Designing a minibinder against a CHRD domain-containing protein

The target is a CHRD domain-containing protein from the PVC group.

Target sequence: MAFVNNRRRPAARQFLRAGLGFLALLVSGTVACAQSATSAPANKYVPQAHFVDVQRSFVPSGTAAVPGAGVRAFQDPEPEAGGTERFELRWYANPPGLPPGVVLLLETIQERSATIKNHVLRSDRKSEGHVRSVIEITPEQIRQAGRILKWRARIVWRGRLLATRTCPDWDG

Starting binder: QEEDDLDDMIEGAYILAQALRNSDGENAEELLEILEEMWEEIEEFADSSILSRRSRRRYRSLARFLLRILRRFRRRR

In silico complex, binder last:
């Protein structure tokens, strides 16, 4: 029995759970053992984050279009598509912060496509406190499938879903 | 505890894998890299832990789903 658990963690904390498990077998009061385990913060950092705000803005192609090199400026490169859709994700990483590897996932549904499109940012640095992240939907993507109708933003770190924020009508 | 952590990792991997399935281009490559790293971590956890029958079933289901997706994208290179 003891050998089965040795690989899992060489730290001394393995005995803490095993010992409390014995108490559970003897008496139904072992629910208190789970309470003792709730002091895990001293042993393990628990990642937390939340969205503060998600602001979207749209920059029409005709607003800041770079003059084409002799090409028709009349017809903005994507006059039908209309420009860039920008999502500014403001979020907060609780102390002591999130090690590198935070993934911001933005799911979108566009006017002319029922398929969920995904846009991702990956953090390669520690995130702590207020963080601002920007995801832009390119004019090409807008031209292909239209404006963004629905969106859902998520914060994921090492498999943990830390936060979700959706547009009001994401579910319908 | 360790099973709760594994369940969280499986849930996050499932979310990202579904996102990868619907992705193309540059976003797909980045998601693929992230999933491969996360899968290695999940695999290590599962190998070093004693899992309940239910957790093992969930792990195997995820593994099959991820491997199918990852094979498809690795061939595209």

Every structure and binding outcome here comes from prediction, and none has been measured.

1. Judged against the starting design, our first incumbent, I15L+E41L+I50Q confers no predicted change in binding. The replacements fall in helix 1, helix 2 and a loop, respectively. Neither design can be placed reliably on the target, so there are no contacts to interpret, and the starting design stays.

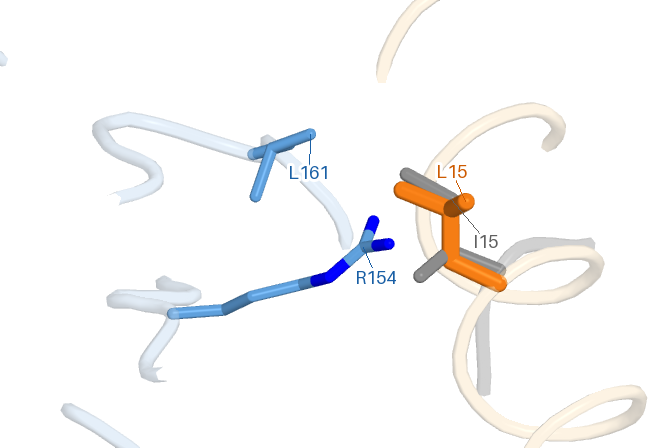
I15L near target R154 and L161, with the old binder overlaid on the new pose, the old side chain gray, the new one orange and target residues blue. Here and below, any dashes link polar atoms that lie close in one sampled model; a bond that most other predictions lack is treated as absent in the text.

2. L31M+E33D+E37R is predicted to leave binding about where it was. All three sit in helix 2, where they exchange one hydrophobic side chain for another, shorten an acid and reverse a charge. The binding mode remains uncertain, and none is kept.

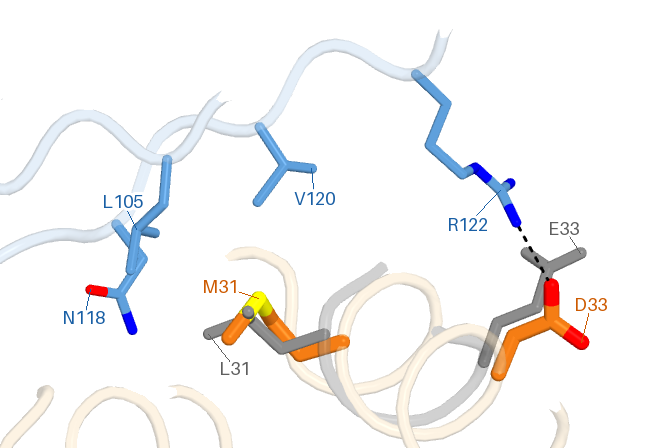
L31M and E33D, with target L105, N118, V120 and R122.

3. The complex bearing E30L is predicted to be far tighter than the incumbent's. A credible binding mode now appears, with the new leucine in helix 2 resting against target V120, L121 and R122. A glutamate is costly to bury beside a strand's exposed valine, whereas leucine can cover both that valine and the aliphatic stem of the arginine, which plausibly explains the gain. This variant becomes the incumbent.

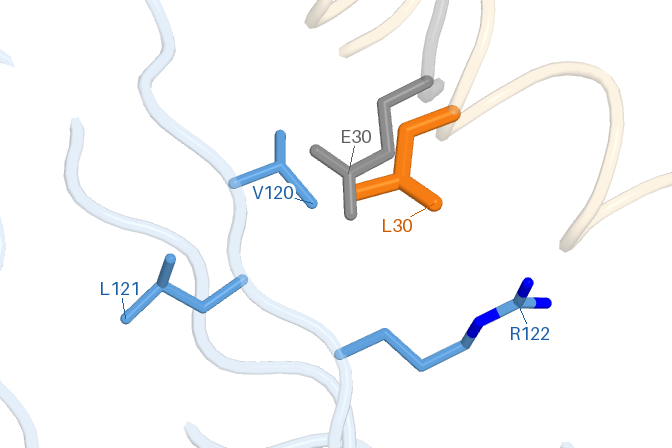
E30L, with target V120, L121 and R122.

4. D5R+I15V confers no appreciable change in predicted binding. In helix 1, binder D5 had a salt bridge to target R160, which R5 only grazes. The smaller V15 keeps contact with target R154 but lets go of L161, and the binder shifts so that its L16 meets target V156. Losses and gains may cancel, and the incumbent stays.

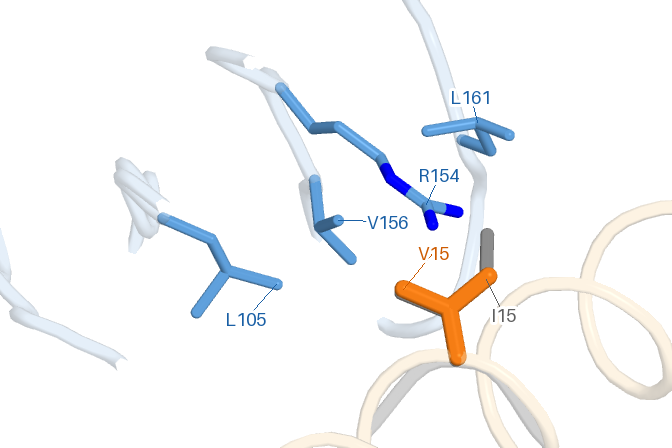
I15V, with target L105, R154, V156 and L161.

5. Against the incumbent, D8M is predicted to make a better binder. The aspartate in helix 1 lay against target R160, and methionine reaches target V46 as well. As the pose adjusts, binder M9 meets target R160 and binder L16 meets target V156, while binder G12 loses its backbone hydrogen bond to target G159 and binder N27 leaves target H119. A long, flexible, nonpolar side chain seems well suited to spanning the valine and the arginine stem. M8 is carried forward.

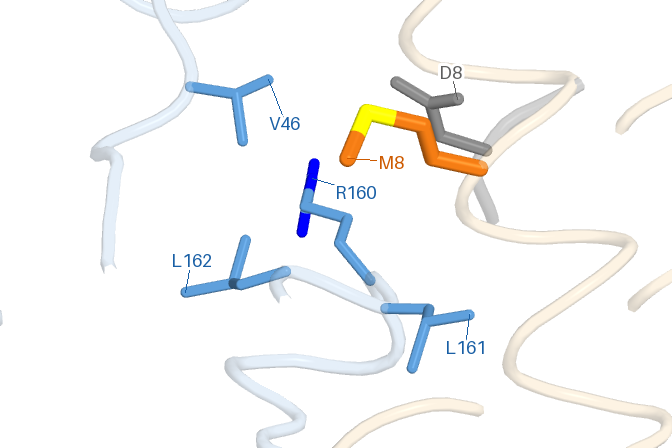
D8M, with target V46, R160, L161 and L162.

6. With D4R+I15V, the modelled complex is tighter. Position 4 in helix 1 has no lasting target contact before or after, and V15 again keeps target R154 while giving up L161. The binder resettles, however: its M8 forms a backbone-to-backbone hydrogen bond with target L161 and touches L162, and its A19 meets target L105. Since I15V also appeared in neutral variant 4, with a different partner and background, neither replacement can take sole credit. Both are kept.

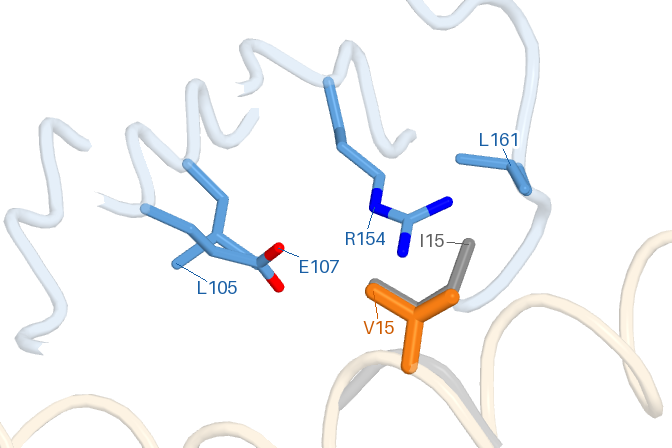
I15V, with target L105, E107, R154 and L161.

7. Judged against the incumbent, N22Q confers essentially the same predicted binding. Binder N22, at the end of helix 1, only brushes target I116 and N118. The longer glutamine lies against I116 and hydrogen bonds to N118, but an exposed hydrogen bond may gain little over those it replaces with water. N22 stays.

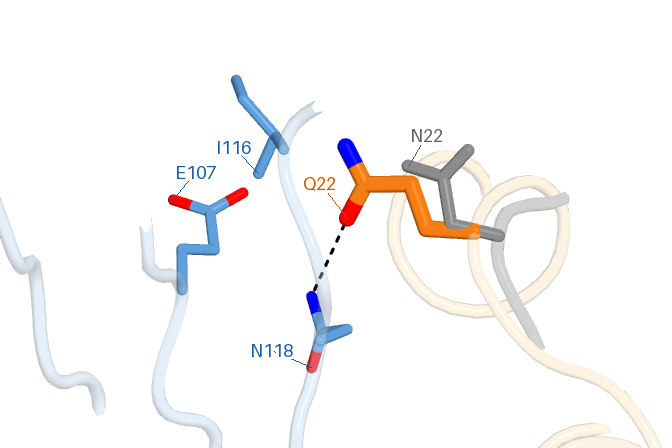
N22Q, with target E107, I116 and N118.

8. Q1N+N27T+F45L is predicted to yield a better binder. In helix 2, N27 had touched target V120 and hydrogen bonded to the backbone of target N118, whereas T27 simply rests on N118. Binder F45 had contacted target L23, while L45 only skims target R160, and N1 at the binder's tip now grazes target V46. Binder D5, M8 and L16 also lose their packing with target V46, L162 and V156, respectively. These contacts do not explain the improvement, and all three replacements go forward together.

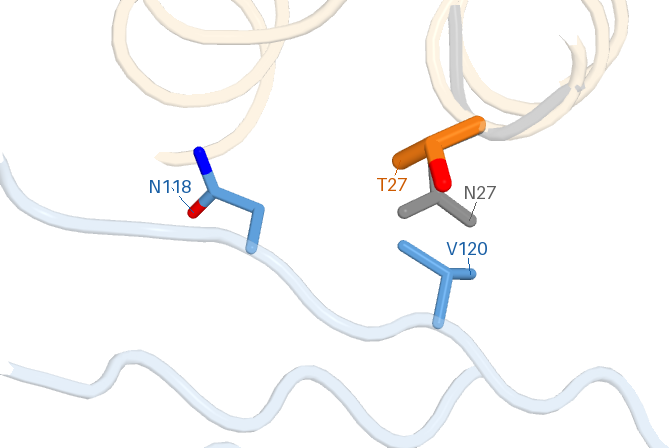
N27T, with target N118 and V120.

9. The complex bearing A13S is expected to be about as tight as the incumbent's. Either side chain at this helix 1 position makes only glancing contact with target G159, so the added hydroxyl apparently finds no useful partner. Binder L16 regains target V156 without evident benefit, and the replacement is dropped.

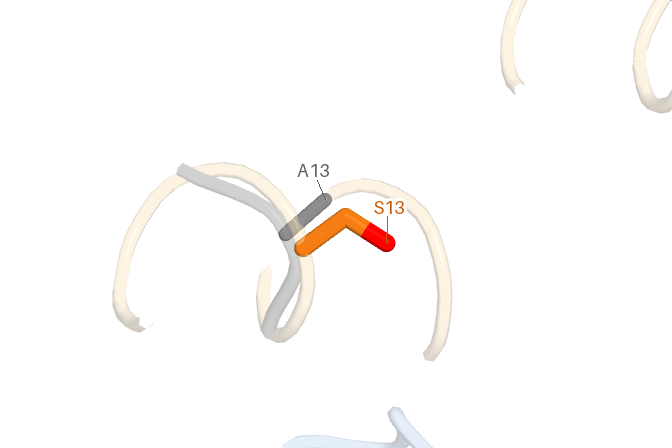
A13S, with no target residue close enough to draw.

10. N22Q+E33Q confers no real change in computed binding. Q22 again lies on target I116 and hydrogen bonds to target N118, but binder S23 and the backbone of binder A19 lose their own bonds to N118, which looks like an even trade. Position 33 in helix 2 scarcely reaches target R122, with or without its charge. The incumbent holds.

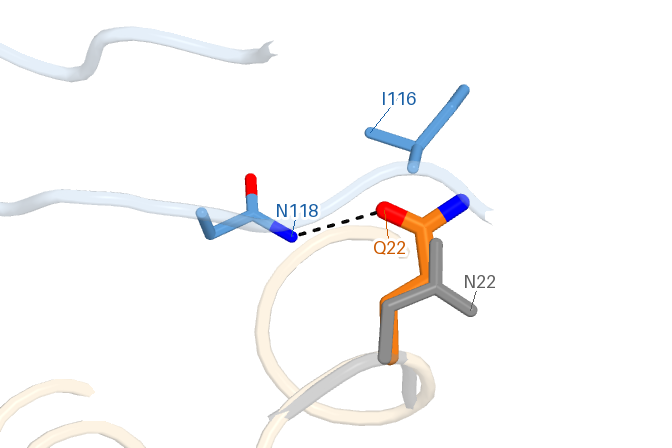
N22Q, with target I116 and N118.

11. Against the incumbent, M38H is predicted to make a far poorer binder. Binder M38 in helix 2 covers target G159, a loop residue. Histidine keeps that contact, adds target R158 and hydrogen bonds to the G159 backbone. Binder G12 also regains its bond to G159 and binder E41 settles against R158, but the backbone bond between binder M8 and target L161 is lost. Perhaps a rigid, polar ring fits this spot badly and pulls helix 1 out of position, a cost the new contacts cannot repay. M38 stays.

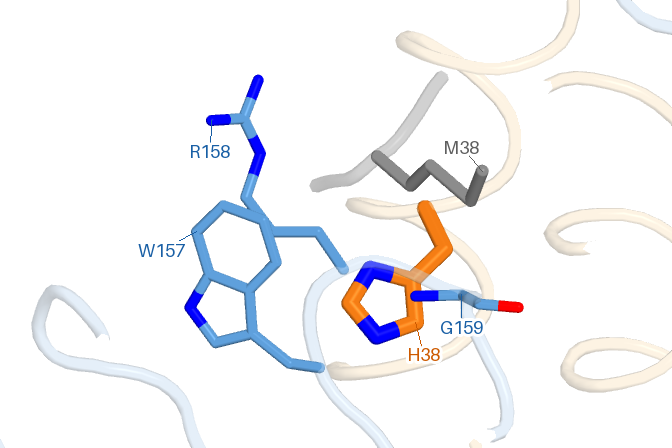
M38H, with target W157, R158 and G159.

12. With Y14I+L16Q+N22L, all in helix 1, the modelled complex is about as tight as before. Position 14 stays out of the interface, Q16 remains marginal near target L105, V156 and G159, and L22 packs against target I116. Binder M8 gains target P47 and binder E33 forms a salt bridge with target R122. Possibly offsetting this, binder A19 leaves target L105, and both A19 and S23 lose their hydrogen bonds to target N118. Nothing is kept.

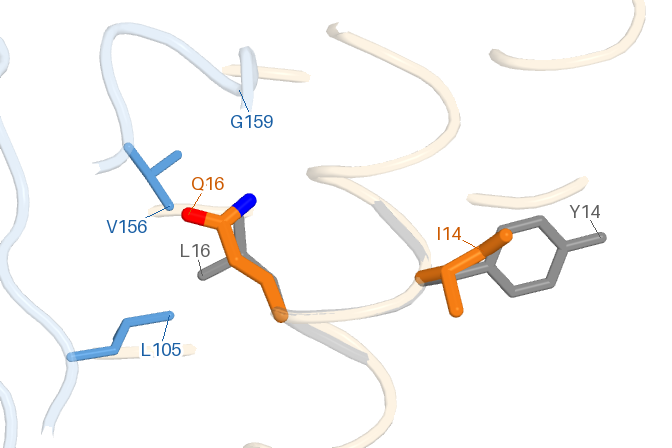
L16Q and Y14I, with target L105, V156 and G159.

13. N22Q alone, now on the current incumbent, confers no predicted change in binding. As in variant 10, glutamine engages target I116 and N118 while binder A19 and S23 lose their bonds to N118. That exchange therefore does not require E33Q, and N22 is again retained.

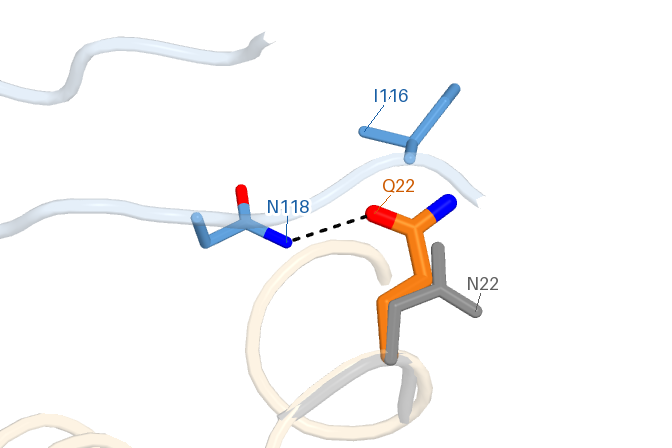
N22Q, with target I116 and N118.

14. E29A is predicted to leave the binder neither better nor worse. Although it adjoins L30 in helix 2, neither side chain makes a persistent target contact. Neighbors in a helix point about 100 degrees apart, so one can matter greatly while the next does little. The incumbent stays.

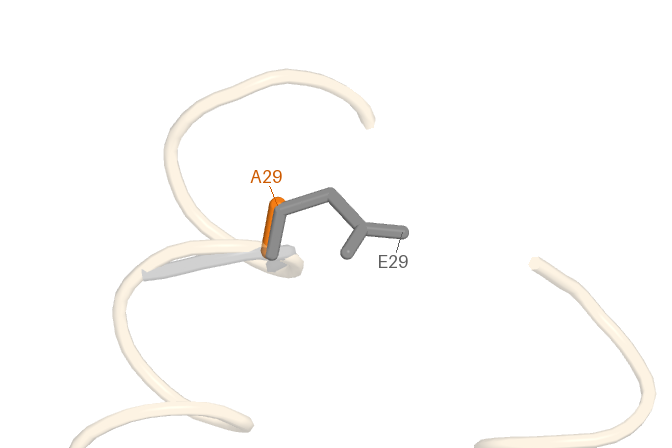
E29A, with no target residue near enough to show.

15. The complex bearing R64L+R76Q is expected to be no different in strength from the incumbent's. Position 64 in helix 3 and position 76 in the tail engage the target neither before nor after, which probably explains why removing their charges matters so little. Neither replacement is adopted.

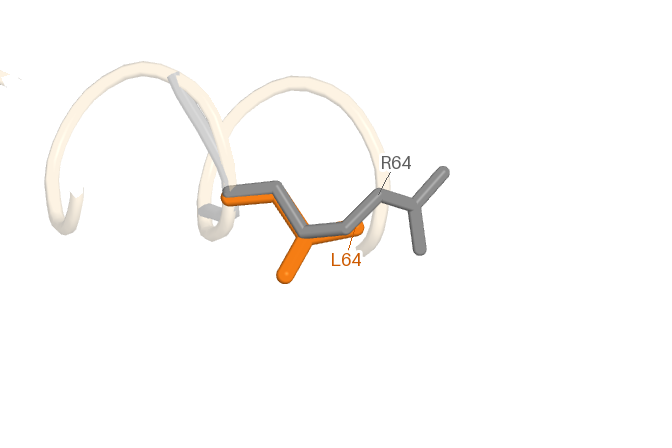
R64L, with no target residue within drawing range.

16. Judged against the incumbent, R4D+M8N+D47G confers greatly diminished predicted binding. Binder R4 by now rests on target V46, and aspartate loses that contact. N8 gives up methionine's packing on target V46 and R160 and its backbone bond to L161, merely brushing G159 and R160. Position 47 in helix 2 has no stable contact either way. Binder M9 and E41 also let go of target R160, and binder E11 of target L161. Variant 5 makes M8N the natural suspect, though it is not isolated here. The variant is discarded.

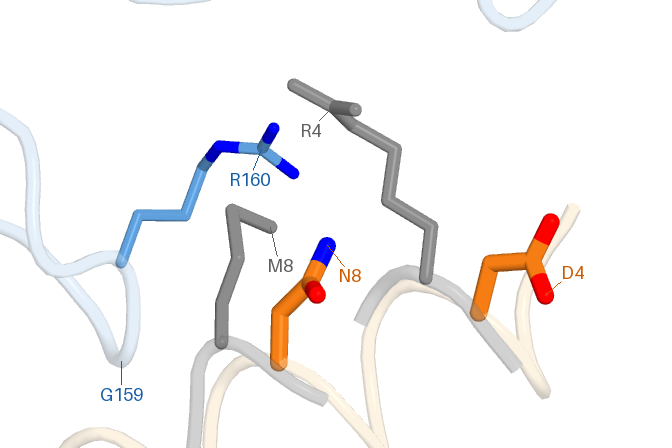
M8N and R4D, with target G159 and R160.

17. E11D+A19L+L30P is predicted to give a poorer binder. In helix 1, D11 still touches target L161, and L19 keeps alanine's contacts with target L105 and N118 while adding E107. In helix 2, P30 hardly reaches target V120, which leucine had covered, and binder I34 loses target R122. Proline offers less hydrophobic reach and lacks the backbone NH that a helix uses for hydrogen bonding, so it is the likeliest cause, although the other two may contribute. The incumbent stays.

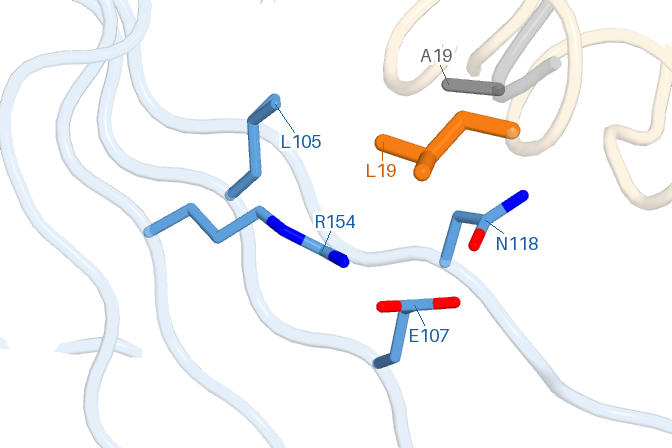
A19L, with target L105, E107, N118 and R154.

18. With R71M, the modelled complex is about as tight as the incumbent's. This helix 3 position has no consistent target contact as either residue, so the added hydrophobic surface presumably has nothing on the target to cover. It is not kept.

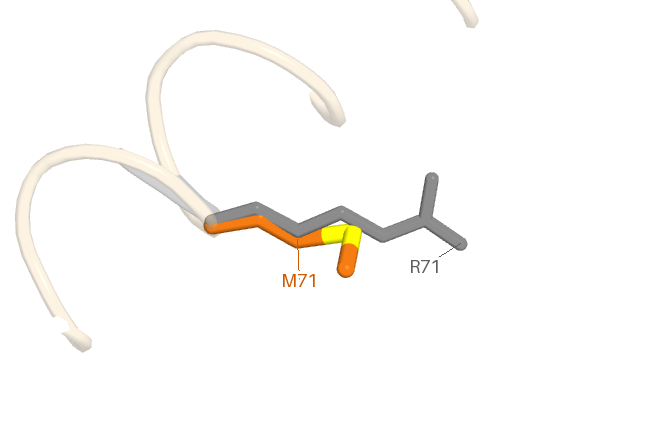
R71M, with no target residue close enough to appear.

The best design overall is variant 8, which carries Q1N+D4R+D8M+I15V+N27T+E30L+F45L. It has a confidently modelled interface and is predicted to bind far better than the start.

Final binder: NEERDLDMMIEGAYVLAQALRNSDGETAELLLEILEEMWEEIEELADSSILSRRSRRRYRSLARFLLRILRRFRRRR

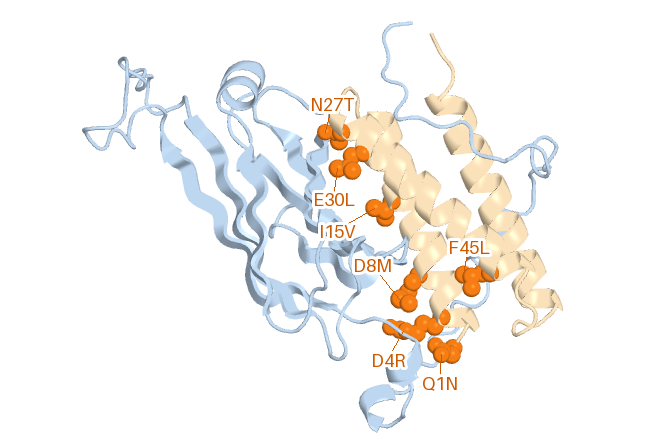
The whole final complex, with the target pale blue, the binder pale orange and side chains that differ from the start as orange spheres.

The predictions favor a binder that lays helices 1 and 2 across the target's strands and adjoining loops, with nonpolar side chains at two positions in particular. Leucine at 30 covers target V120, and methionine at 8 spans target V46 and R160 while its backbone bonds to L161. Each improves predicted binding on its own when it replaces an acid. Around them, binder L31 and I34 cover target V120 and V103, binder V15 and A19 meet target R154 and L105, and binder M38 lies over target G159, where methionine is strongly preferred to histidine.

The favored design also pairs acids with the target's arginines: binder D5 with R160, E37 with R122, and E41 with R158 and R160, though none of these is tested alone. Target N118 already has hydrogen bonds from binder S23 and the A19 backbone, and a longer amide at position 22 brings no predicted gain. Nor do the replacements tried at position 29 or in helix 3. The predictions argue against histidine at 38 and, less directly, against a short polar residue at 8 or proline at 30. They favor preserving the nonpolar packing over simply adding contacts.